# Reading the Binding Site of RsfS, One Substitution at a Time

## The target and its site

The target is ribosomal silencing factor RsfS from a bacterium of the Planctomycetota; the sequence used may be only one domain of it. RsfS proteins slow translation by binding the large ribosomal subunit and keeping it from joining the small one. The binder is a minibinder of 67 residues.

All structures and binding effects described here are computed predictions, and none has been measured. Whether any of these designs really binds is unknown.

Target sequence: MAKRVPRSARSPAAKPARAPRVTKIIPDSTRPRPKPTRPTDKARAFAVACAKLLAQNHCEDITALDLVGVSPICDYFVIATGTSDRQLRAVADHLTDLGKASGDKPFGVAGYDEGAWIIVDYVDVVIHLFDADKRAYYDLDSLWGDRPKVDWA

Starting binder sequence: MSEEQVERLERIIRRALEKGNPRARSLEPLVEDEAKRRRILEGLSEIDPELVDEFIDRVERRRRERQ

This is the structural model for those sequences.
Amino acid sequence: MAKRVPRSARSPAAKPARAPRVTKIIPDSTRPRPKPTRPTDKARAFAVACAKLLAQNHCEDITALDLVGVSPICDYFVIATGTSDRQLRAVADHLTDLGKASGDKPFGVAGYDEGAWIIVDYVDVVIHLFDADKRAYYDLDSLWGDRPKVDWA
Amino acid sequence: MSEEQVERLERIIRRALEKGNPRARSLEPLVEDEAKRRRILEGLSEIDPELVDEFIDRVERRRRERQ
């Protein structure tokens, strides 16, 4: 059934298929947030490395934003568009491996199974991977669209 | 996603703006555009209901001045 296939047994609303969450033991409404793991210059370098990885894997419309000191969400915000759920899942895996090379793990990876909007959350750097329709619909670009872009190329 | 979560996010940002917190100024569009606020929170909830609270908690706790 086409409408229900995206949320069948592999739906994000089902029990998590991913490894246990990083901070499962803390109550939802009072959960302390993890501290940033990197100085801002290292976080910038990591965001640049993420953007380059996405380009090497043929993602489109790659944007990296500098939010240091102006947002409580993260220090660097990376957005990219992919053409298939397989590509998005593959680059999410590569982004996780990239962090492991420096002894880091994502705080969380969400949306992996659907492969339409995947969030790879390193706290100081947050990467959003969209298919084109989801990117246009949620329009996160315009929320901080006037913030300085990071020159990652 | 509940109406209380939508209202809590708006309230947290509005209070920070009223106190003159410079970190909250970048979030003013989420106070002024209820449709965008709802759309983002609904999208997060469809991925994983815990993401809504994580987003709101991050805004609440990290709105303090950094550095």
């Amino acid at each position: 059934m086409a409408k229900r296939v995206p949320r069948s047994a592999r739906s994000p609303a089902a029990k998590p298929a991913r490894a246990p969450r990083v901070t499962k033991i803390i109550p939802d409404s009072t959960r302390p947030r993890p501290k940033p793991t990197r100085p801002t210059d290292k976080a910038r370098a990591f965001a640049v490395a993420c953007a380059k990885l996405l380009a090497q894997n043929h993602c489109e419309d790659i944007t990296a934003l500098d939010l240091v000191g102006v947002s409580p969400i993260c220090d660097y915000f990376v957005i990219a568009t992919g053409t298939s759920d397989r590509q998005l899942r593959a680059v999410a895996d590569h982004l996780t491996d990239l962090g492991k090379a420096s002894g880091d793990k994502p705080f969380g990876v969400a949306g992996y199974d659907e492969g339409a909007w995947i969030i790879v959350d390193y706290v100081d750097v947050v990467i959003h991977l969209f298919d084109a329709d989801k990117r246009a619909y949620y329009d996160l670009d315009s929320l901080w669209g006037d913030r300085p872009k990071v020159d990652w190329a | 996603m509940s109406e209380e979560q939508v209202e809590r996010l708006e309230r947290i940002i509005r209070r920070a703006l009223e106190k003159g917190n410079p970190r909250a100024r970048s979030l003013e569009p989420l106070v002024e555009d209820e449709a965008k606020r709802r759309r983002i929170l609904e999208g997060l909830s469809e991925i994983d209901p815990e993401l809504v609270d994580e987003f709101i908690d991050r805004v609440e706790r990290r709105r303090r001045e950094r550095q």

The site on the target has several distinct parts. One loop, from Asp28 to Pro34, is rich in arginine and proline. A second, from Gly69 to Asp75, offers greasy Pro72 and Ile73 beside acidic Asp75. Between them lie Ala110, Trp117 and Asp121 on strands. At the far side, Tyr137, Tyr138, Leu140 and Leu143 form a largely greasy patch around Asp139.

In the starting model, the binder's helix 4 spans the two loops and the strands, helix 3 covers the tyrosine patch, and the loop around Leu27 reaches Pro72 and Trp144. Each mutant below is compared with the parent, meaning the best-ranked design so far. A mutant replaces the parent only if it is predicted to be better.

## Helix 4 beside the arginine-proline loop

In the starting design, the binder's Asp57 only brushes the target's Arg31. I wonder if you could help me understand the effect of asparagine in place of Asp57 on how well the binder recognises the target.

Recognition is predicted to suffer. Asn57 keeps no lasting contact with the target, and the modelled pose shifts. The binder's Arg58 moves against the target's Val123 but gives up its hydrogen bond to the backbone of Ile73. Losing a negative charge near positive Arg31 probably contributes. The starting design remains the parent.

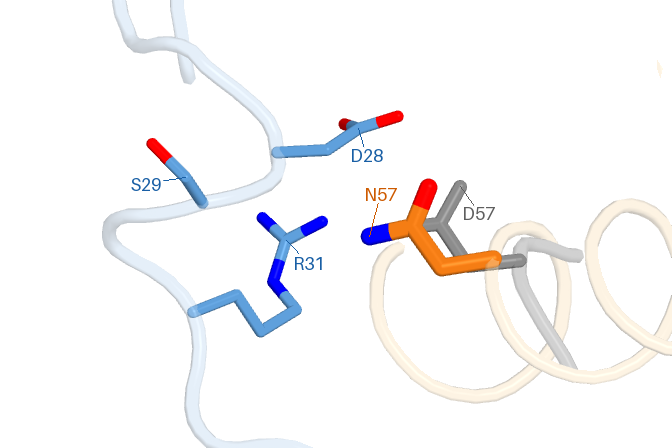
Close-up of asparagine in place of Asp57, with the old side chain gray, the new one orange, and the target's Asp28, Ser29 and Arg31 blue. Throughout, dashed lines are the polar contacts of just the one model drawn; only those that persist from model to model count as bonds in the text.

One turn further along helix 4, the binder's Arg61 lies against the target's Arg33. Is tryptophan in place of Arg61 expected to be affinity-enhancing or affinity-reducing?

It is expected to be enhancing, by a clear margin. Trp61 covers both Arg33 and Pro34 of the target. The pose shifts, and Arg58 again loses its hydrogen bond to the backbone of Ile73. A broad aromatic ring probably suits this surface better than a second positive charge facing Arg33. Trp61 is carried forward into the new parent.

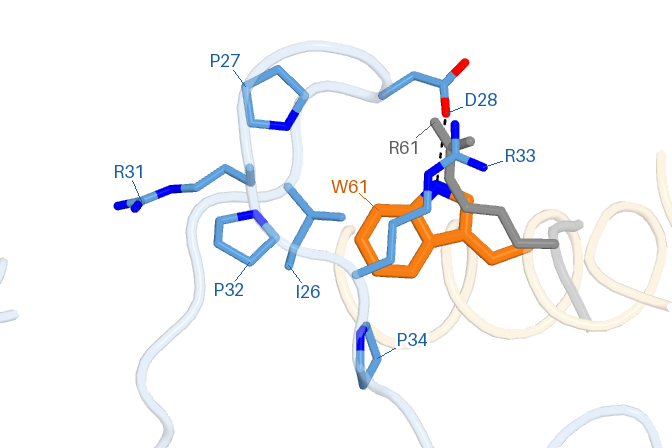
Close-up of tryptophan in place of Arg61, with the target's Ile26 to Asp28 and Arg31 to Pro34 drawn.

## The first loop, helix 3 and the middle of helix 4

The binder's Arg23, in the loop before helix 2, grazes the target's Gly69, Val70, Ser71 and Pro72. Lys36, on helix 3, forms a salt bridge with Asp139, hydrogen-bonds to Ser142 and rests on Leu143. Does a double substitution, glycine in place of Arg23 and arginine in place of Lys36, reduce the binder's affinity for the target?

Yes, predicted affinity seems to decrease. Arg36 keeps all of the lysine's contacts and adds a hydrogen bond to the backbone of Asp139. Gly23 still grazes Val70, Ser71 and Pro72. These contacts do not explain the drop, and the two substitutions are not separated here. The parent is unchanged.

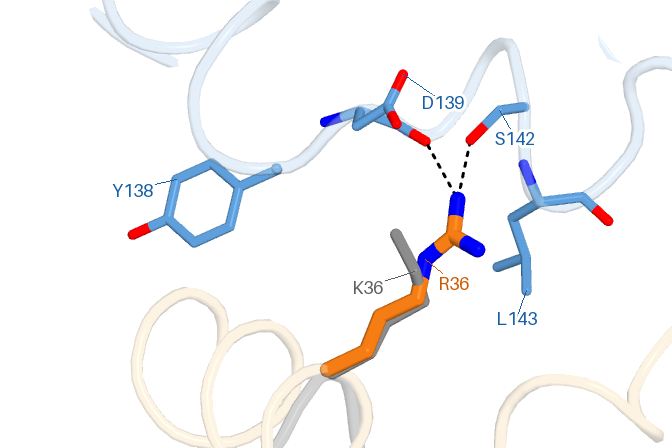
Close-up of arginine in place of Lys36, with the target's Tyr138, Asp139, Ser142 and Leu143 drawn.

The binder's Gly43, on helix 3, lightly touches the target's Trp117 and Tyr138. Arg58, on helix 4, rests on Pro34 and Ile73 and forms a salt bridge with Asp121. Does isoleucine in place of Gly43, together with leucine in place of Arg58, make this binder a weaker binder of the target?

Yes, it is predicted to be far weaker. The model finds no trustworthy arrangement, so the new contacts cannot be read. Leucine cannot pair with Asp121, and isoleucine is much bulkier than glycine; either could be responsible. The parent stays.

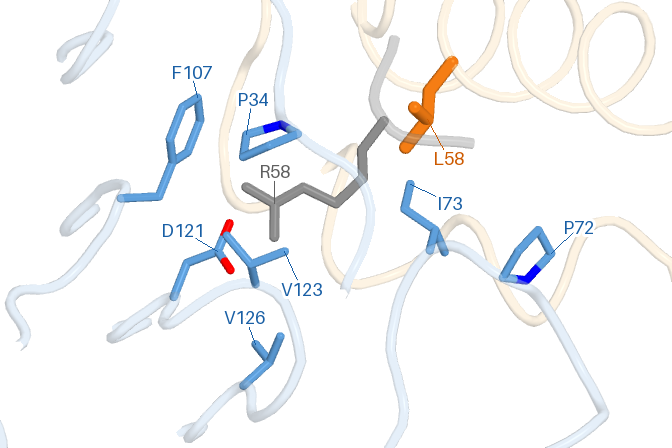
Close-up of leucine in place of Arg58, with the target's Pro34, Pro72, Ile73, Phe107, Asp121, Val123 and Val126 drawn.

The parent still has Lys36, with its salt bridge to the target's Asp139 and its contacts with Ser142 and Leu143. Arg63, near the end of helix 4, has no lasting contact with the target. I wonder if you could help me understand the effect of arginine in place of Lys36, combined with isoleucine in place of Arg63, on how well the binder recognises the target.

Recognition is predicted to improve greatly. Arg36 exchanges the salt bridge for a hydrogen bond to the backbone of Asp139, keeping its contacts with Ser142 and Leu143. Ile63 settles on Pro72, and Trp61 reaches Pro32. In the shifted pose, the backbone of Ser26 loses a hydrogen bond to Trp144, and Arg58 leaves Ile73. The new greasy contact at Pro72 may help, but the gain belongs to the pair. Both substitutions are carried forward.

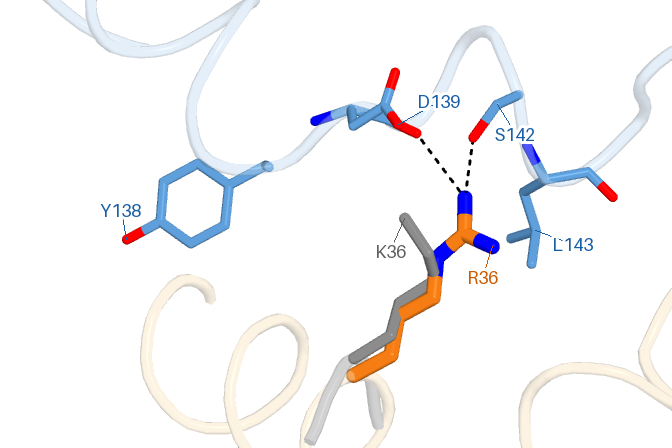
Close-up of arginine in place of Lys36 in this second pairing, with the target's Tyr138, Asp139, Ser142 and Leu143 drawn.

## Charged and small positions on helices 3 and 4

In the new parent, the binder's Asp57 forms a salt bridge with the target's Arg31. Arg62 hydrogen-bonds to the backbone of Pro72, rests on Pro72, Ile73 and Cys74, and forms salt bridges with Asp75 and Asp124. Is the pair of histidine in place of Asp57 and threonine in place of Arg62 expected to be affinity-enhancing or affinity-reducing?

It is expected to be plainly reducing. His57 rests on Arg31 and hydrogen-bonds to its backbone. Thr62 keeps its contacts with Pro72 and gains a hydrogen bond to Arg33, but both salt bridges are gone. Asp53 now meets Pro27 and Glu54 meets Phe107, while Arg58 and Trp61 leave Pro34 and Ile63 leaves Pro72. Lost charge pairing is a plausible cause, though the blame is shared. The parent stays.

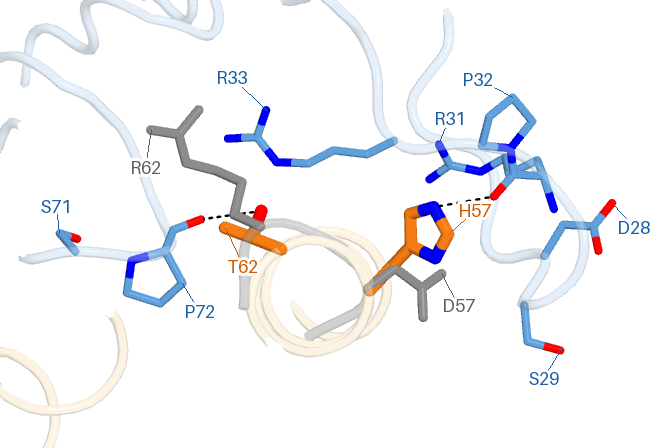
Close-up of threonine in place of Arg62 and histidine in place of Asp57, with the target's Asp28, Ser29, Arg31 to Arg33, Ser71 and Pro72 drawn.

The binder's Glu54 rests on the target's Arg31, to which Asp57 is joined by a salt bridge. Does glutamine in place of Glu54, with tyrosine in place of Asp57, reduce the binder's affinity for the target?

No, predicted affinity seems steady. Gln54 merely skims Arg31. Tyr57 hydrogen-bonds to the backbone of Arg31 and lies against Arg31 and Pro34. Trp61 gives up Arg31 and Pro32, while Arg58 regains its hydrogen bond to the backbone of Ile73. The tyrosine's aromatic surface may offset the lost charges. The parent is kept.

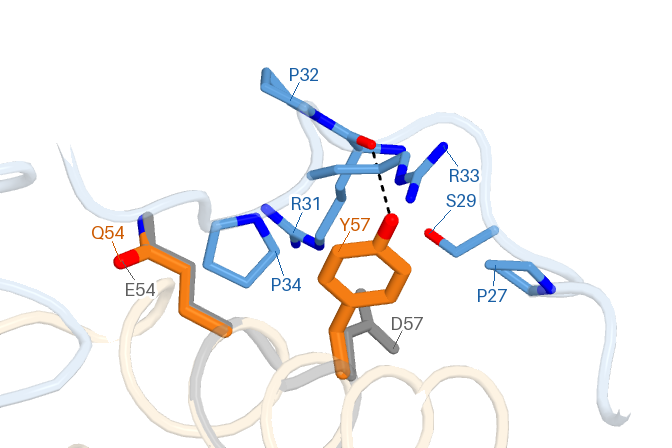
Close-up of tyrosine in place of Asp57 and glutamine in place of Glu54, the old binder laid onto the new pose, with the target's Pro27, Ser29 and Arg31 to Pro34 drawn.

The binder's Gly43 lightly touches the target's Trp117 and Tyr138, while Asp53 brushes Arg31. Does phenylalanine in place of Gly43, together with glutamate in place of Asp53, make this binder a weaker binder of the target?

Yes, it is predicted to be far weaker. Again no reliable pose emerges, so no new contacts can be described. Glutamate keeps the charge of aspartate, whereas phenylalanine is far larger than glycine, so crowding at position 43 is a reasonable suspicion, not a demonstrated cause. The parent remains.

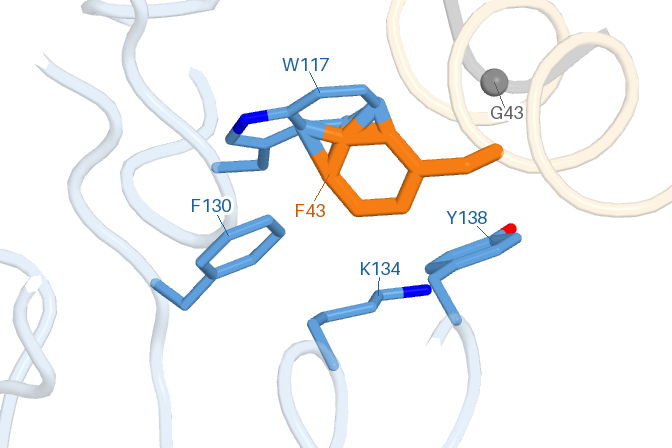
Close-up of phenylalanine in place of Gly43, with the target's Trp117, Phe130, Lys134 and Tyr138 drawn.

The binder's Arg62 holds the backbone of the target's Pro72, rests on Pro72, Ile73 and Cys74, and pairs with Asp75 and Asp124. I wonder if you could help me understand the effect of serine in place of Arg62, this time alone, on how well the binder recognises the target.

Recognition is predicted to suffer. Ser62 still hydrogen-bonds to the backbone of Pro72 and touches that residue, but loses its other contacts. Arg58 gains Ile73, while Leu27 leaves Ile73 and Ile63 leaves Pro72. Serine has no charge to offer the two aspartates, which likely explains the loss. The parent stays.

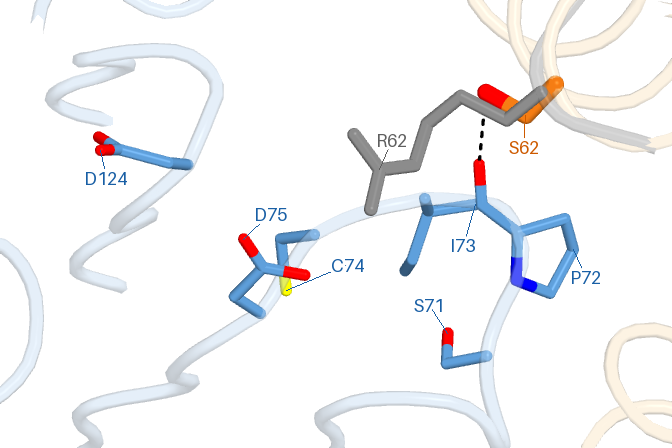
Close-up of serine in place of Arg62, with the target's Ser71 to Asp75 and Asp124 drawn.

## From the first loop to the strands

The binder's Pro22, in the first loop, grazes the target's Gly69 and Val70. Is alanine in place of Pro22 expected to be affinity-enhancing or affinity-reducing?

It is expected to be neither. Ala22 grazes the same two residues. Nearby, Arg23 comes to rest on Ser71 while Ser26 draws away from Trp144. The original contact is so light that there is probably little to lose. The parent is kept.

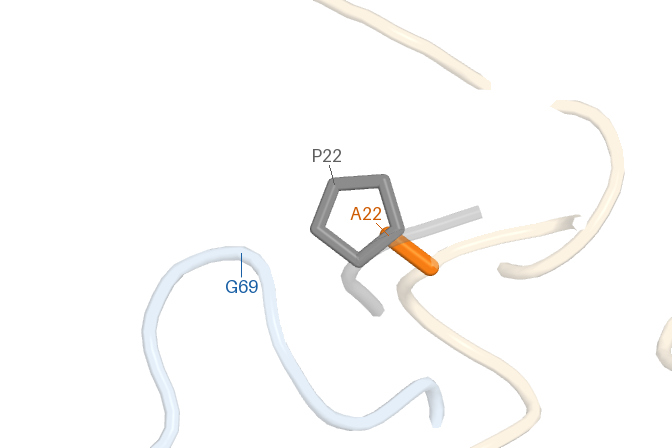
Close-up of alanine in place of Pro22, with the target's Gly69 drawn.

The binder's Leu51 rests on the target's Ala110, and Arg58 rests on Pro34 and forms a salt bridge with Asp121. Does lysine in place of Leu51, along with aspartate in place of Arg58, reduce the binder's affinity for the target?

Yes, predicted affinity seems to decrease greatly. Lys51 takes over the salt bridge with Asp121, but Asp58 only grazes Pro72 and Ile73. The pose shifts, leaving Glu54 near the like-charged Asp121. Ser26 loses its hydrogen bond to the backbone of Val70 and its contact with Trp144, and Val59 leaves Pro72. Placing negative charge near Asp121 is a likely problem, though the pair is not separated. The parent stays.

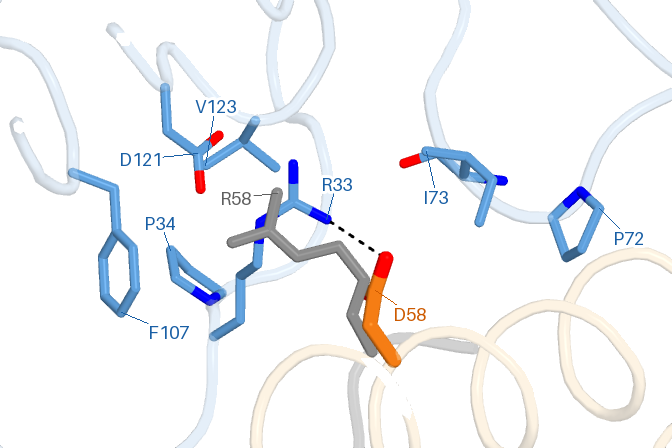
Close-up of aspartate in place of Arg58, with the target's Arg33, Pro34, Pro72, Ile73, Phe107, Asp121 and Val123 drawn.

The binder's Leu30, on helix 2, rests on the target's Leu143. Does phenylalanine in place of Leu30 make this binder a weaker binder of the target?

Yes, it is predicted to be weaker. Phe30 still rests on Leu143, but Arg36 loses its hydrogen bond to the backbone of Asp139. The larger ring may fit less comfortably, though the contacts only partly account for the result. The parent is unchanged.

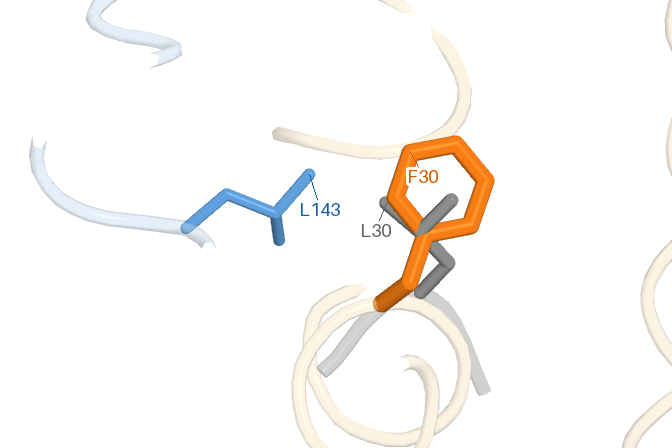
Close-up of phenylalanine in place of Leu30, with the target's Leu143 drawn.

The binder's Leu27, in the loop before helix 2, rests on the target's Pro72 and Ile73. I wonder if you could help me understand the effect of threonine in place of Leu27 on how well the binder recognises the target.

Recognition is predicted to suffer badly. Thr27 has no lasting contact with the target, and the pose shifts. Ser26 leaves Trp144, while Arg36 and Arg39 lose their hydrogen bonds to the backbones of Asp139 and Tyr137. Threonine is smaller and more polar, so it probably makes a poor partner for this greasy surface. The parent stays.

## The rim and the greasy centre

The binder's Arg23 grazes the target's Gly69, Val70, Ser71 and Pro72. Is lysine in place of Arg23 expected to be affinity-enhancing or affinity-reducing?

It is expected to be neither. Lys23 grazes the same four residues. Both side chains are long and positive, and the touch is light in each case, which probably explains the similarity. The parent is kept.

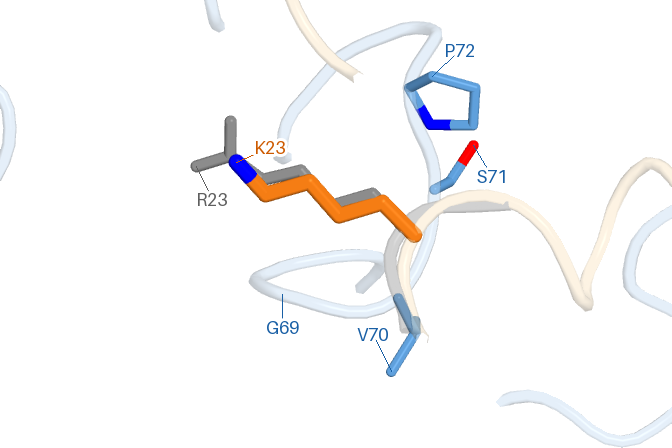
Close-up of lysine in place of Arg23, with the target's Gly69, Val70, Ser71 and Pro72 drawn.

The binder's Glu60, on helix 4, sits near the target's Asp28, negative beside negative. Does aspartate in place of Glu60 reduce the binder's affinity for the target?

No, predicted affinity seems steady. The shorter Asp60 has no lasting contact with the target. Easing this repulsion might have been expected to help, but no benefit appears, perhaps because the clash was weak. The parent stays.

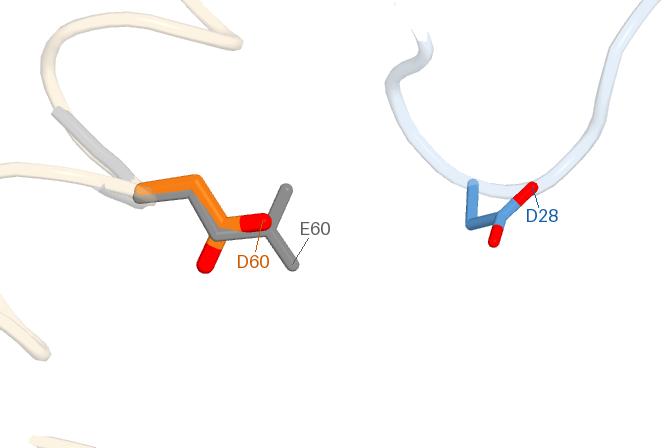
Close-up of aspartate in place of Glu60, with the target's Asp28 drawn.

The binder's Leu27 rests on the target's Pro72 and Ile73, and Leu51 rests on Ala110. Does tryptophan in place of Leu27, with methionine in place of Leu51, make this binder a weaker binder of the target?

Yes, it is predicted to be weaker. Trp27 keeps Pro72 and Ile73 and adds Trp144, and Met51 stays on Ala110. Trp61, however, leaves Pro32. The added contact brings no predicted gain; the contacts do not explain why, and the pair is not separated. The parent remains.

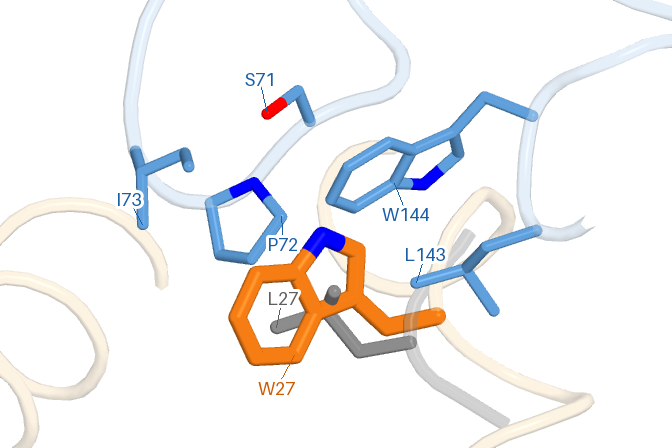
Close-up of tryptophan in place of Leu27, with the target's Ser71, Pro72, Ile73, Leu143 and Trp144 drawn.

The binder's Arg39, on helix 3, rests on the target's Tyr137 and Tyr138 and hydrogen-bonds to the backbone of Tyr137. I wonder if you could help me understand the effect of leucine in place of Arg39 on how well the binder recognises the target.

Recognition is predicted to suffer badly. Leu39 touches only Tyr138. The pose shifts, Ile40 leaves Leu140, Asp57 loses its salt bridge with Arg31, and Arg58 leaves Pro34. Leucine's side chain cannot hydrogen-bond, which probably weakens the hold on this patch. The parent stays.

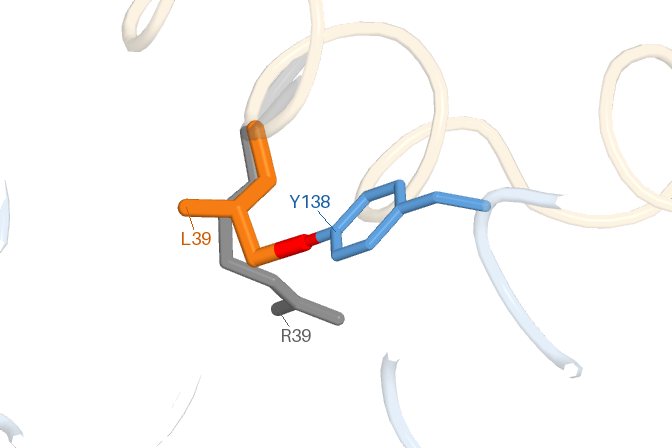
Close-up of leucine in place of Arg39, the old binder laid onto the new pose, with the target's Tyr138 drawn.

The binder's Leu27 and Leu51 are still in place, on the target's Pro72 and Ile73 and on Ala110 respectively. Is the pair of arginine in place of Leu27 and isoleucine in place of Leu51 expected to be affinity-enhancing or affinity-reducing?

It is expected to be strongly reducing. No dependable pose results, so the new contacts are unknown. A charged arginine is likely a poor replacement for a greasy side chain at Pro72 and Ile73, but the share due to each substitution is unresolved. The parent is kept.

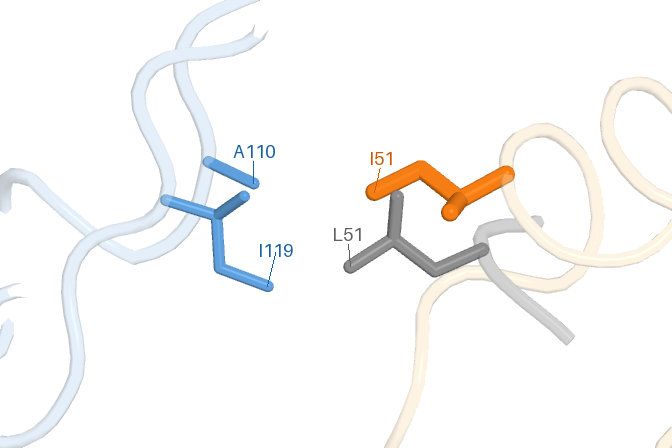
Close-up of isoleucine in place of Leu51, the variant laid onto the earlier design's pose, with the target's Ala110 and Ile119 drawn.

The binder's Phe55, on helix 4, rests on the target's Ile73. Does tyrosine in place of Phe55 reduce the binder's affinity for the target?

No, predicted affinity seems steady. Tyr55 stays on Ile73 and adds a hydrogen bond to Asp121. The cost of stripping water from these polar groups may cancel the benefit of the new bond. The parent is unchanged.

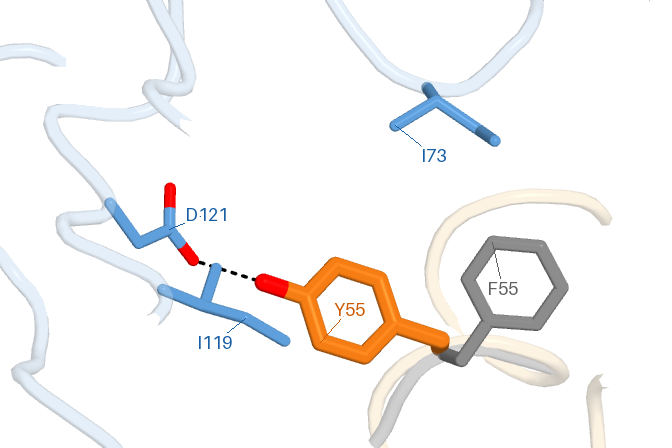
Close-up of tyrosine in place of Phe55, with the target's Ile73, Ile119 and Asp121 drawn.

## The best design

The overall best is therefore the parent carrying Trp61, Arg36 and Ile63. It is predicted to bind far better than the starting design, and its modelled interface is confident.

Final binder sequence: MSEEQVERLERIIRRALEKGNPRARSLEPLVEDEARRRRILEGLSEIDPELVDEFIDRVEWRIRERQ

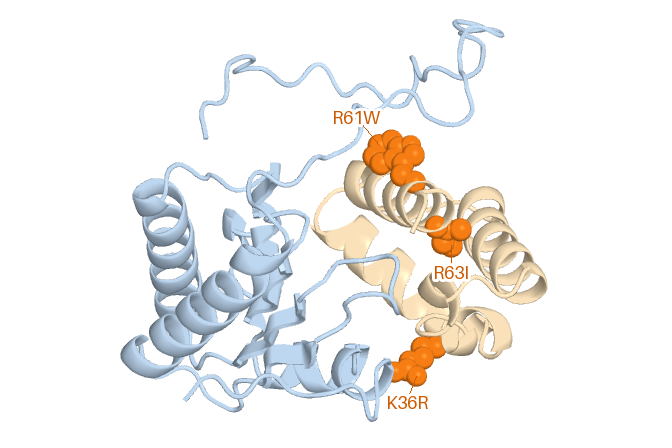
The whole final complex, target pale blue and binder pale orange, with the side chains that differ from the start shown as orange spheres.

## What this target wants from a binder

Toward the target's arginine-proline loop, the predictions favor a broad aromatic at binder position 61. Position 57 is subtler: aspartate can pair with Arg31, and asparagine is predicted worse, yet tyrosine holds steady when paired with glutamine at 54.

Toward the target's acidic residues, they favor arginine at position 62, where serine alone is predicted to cost affinity. Arginine at 58 also looks valuable beside Asp121, although both replacements were tried only with partners.

On the greasy surface of Pro72 and Ile73, they favor leucine at position 27. Threonine alone is strongly disfavored, and arginine and tryptophan also fare worse in pairs. Leucine at 30 is preferred to phenylalanine beside Leu143. Leucine at 51 suits Ala110, but its alternatives were never tested alone.

On the tyrosine patch, arginine at position 39 appears important. Arginine at 36 belongs to the best design, but it accompanied one loss and one large gain, so its own worth is uncertain, as is that of isoleucine at 63.

Positions 22, 23, 55 and 60 tolerate the close substitutions tried alone: alanine, lysine, tyrosine and aspartate. The predictions advise against removing charges that pair with the target's aspartates, putting polar groups on its greasy surface, and assuming that a larger side chain or an extra contact must help. They also suggest caution about bulk at Gly43, where both larger residues coincided with large predicted losses, each alongside another substitution.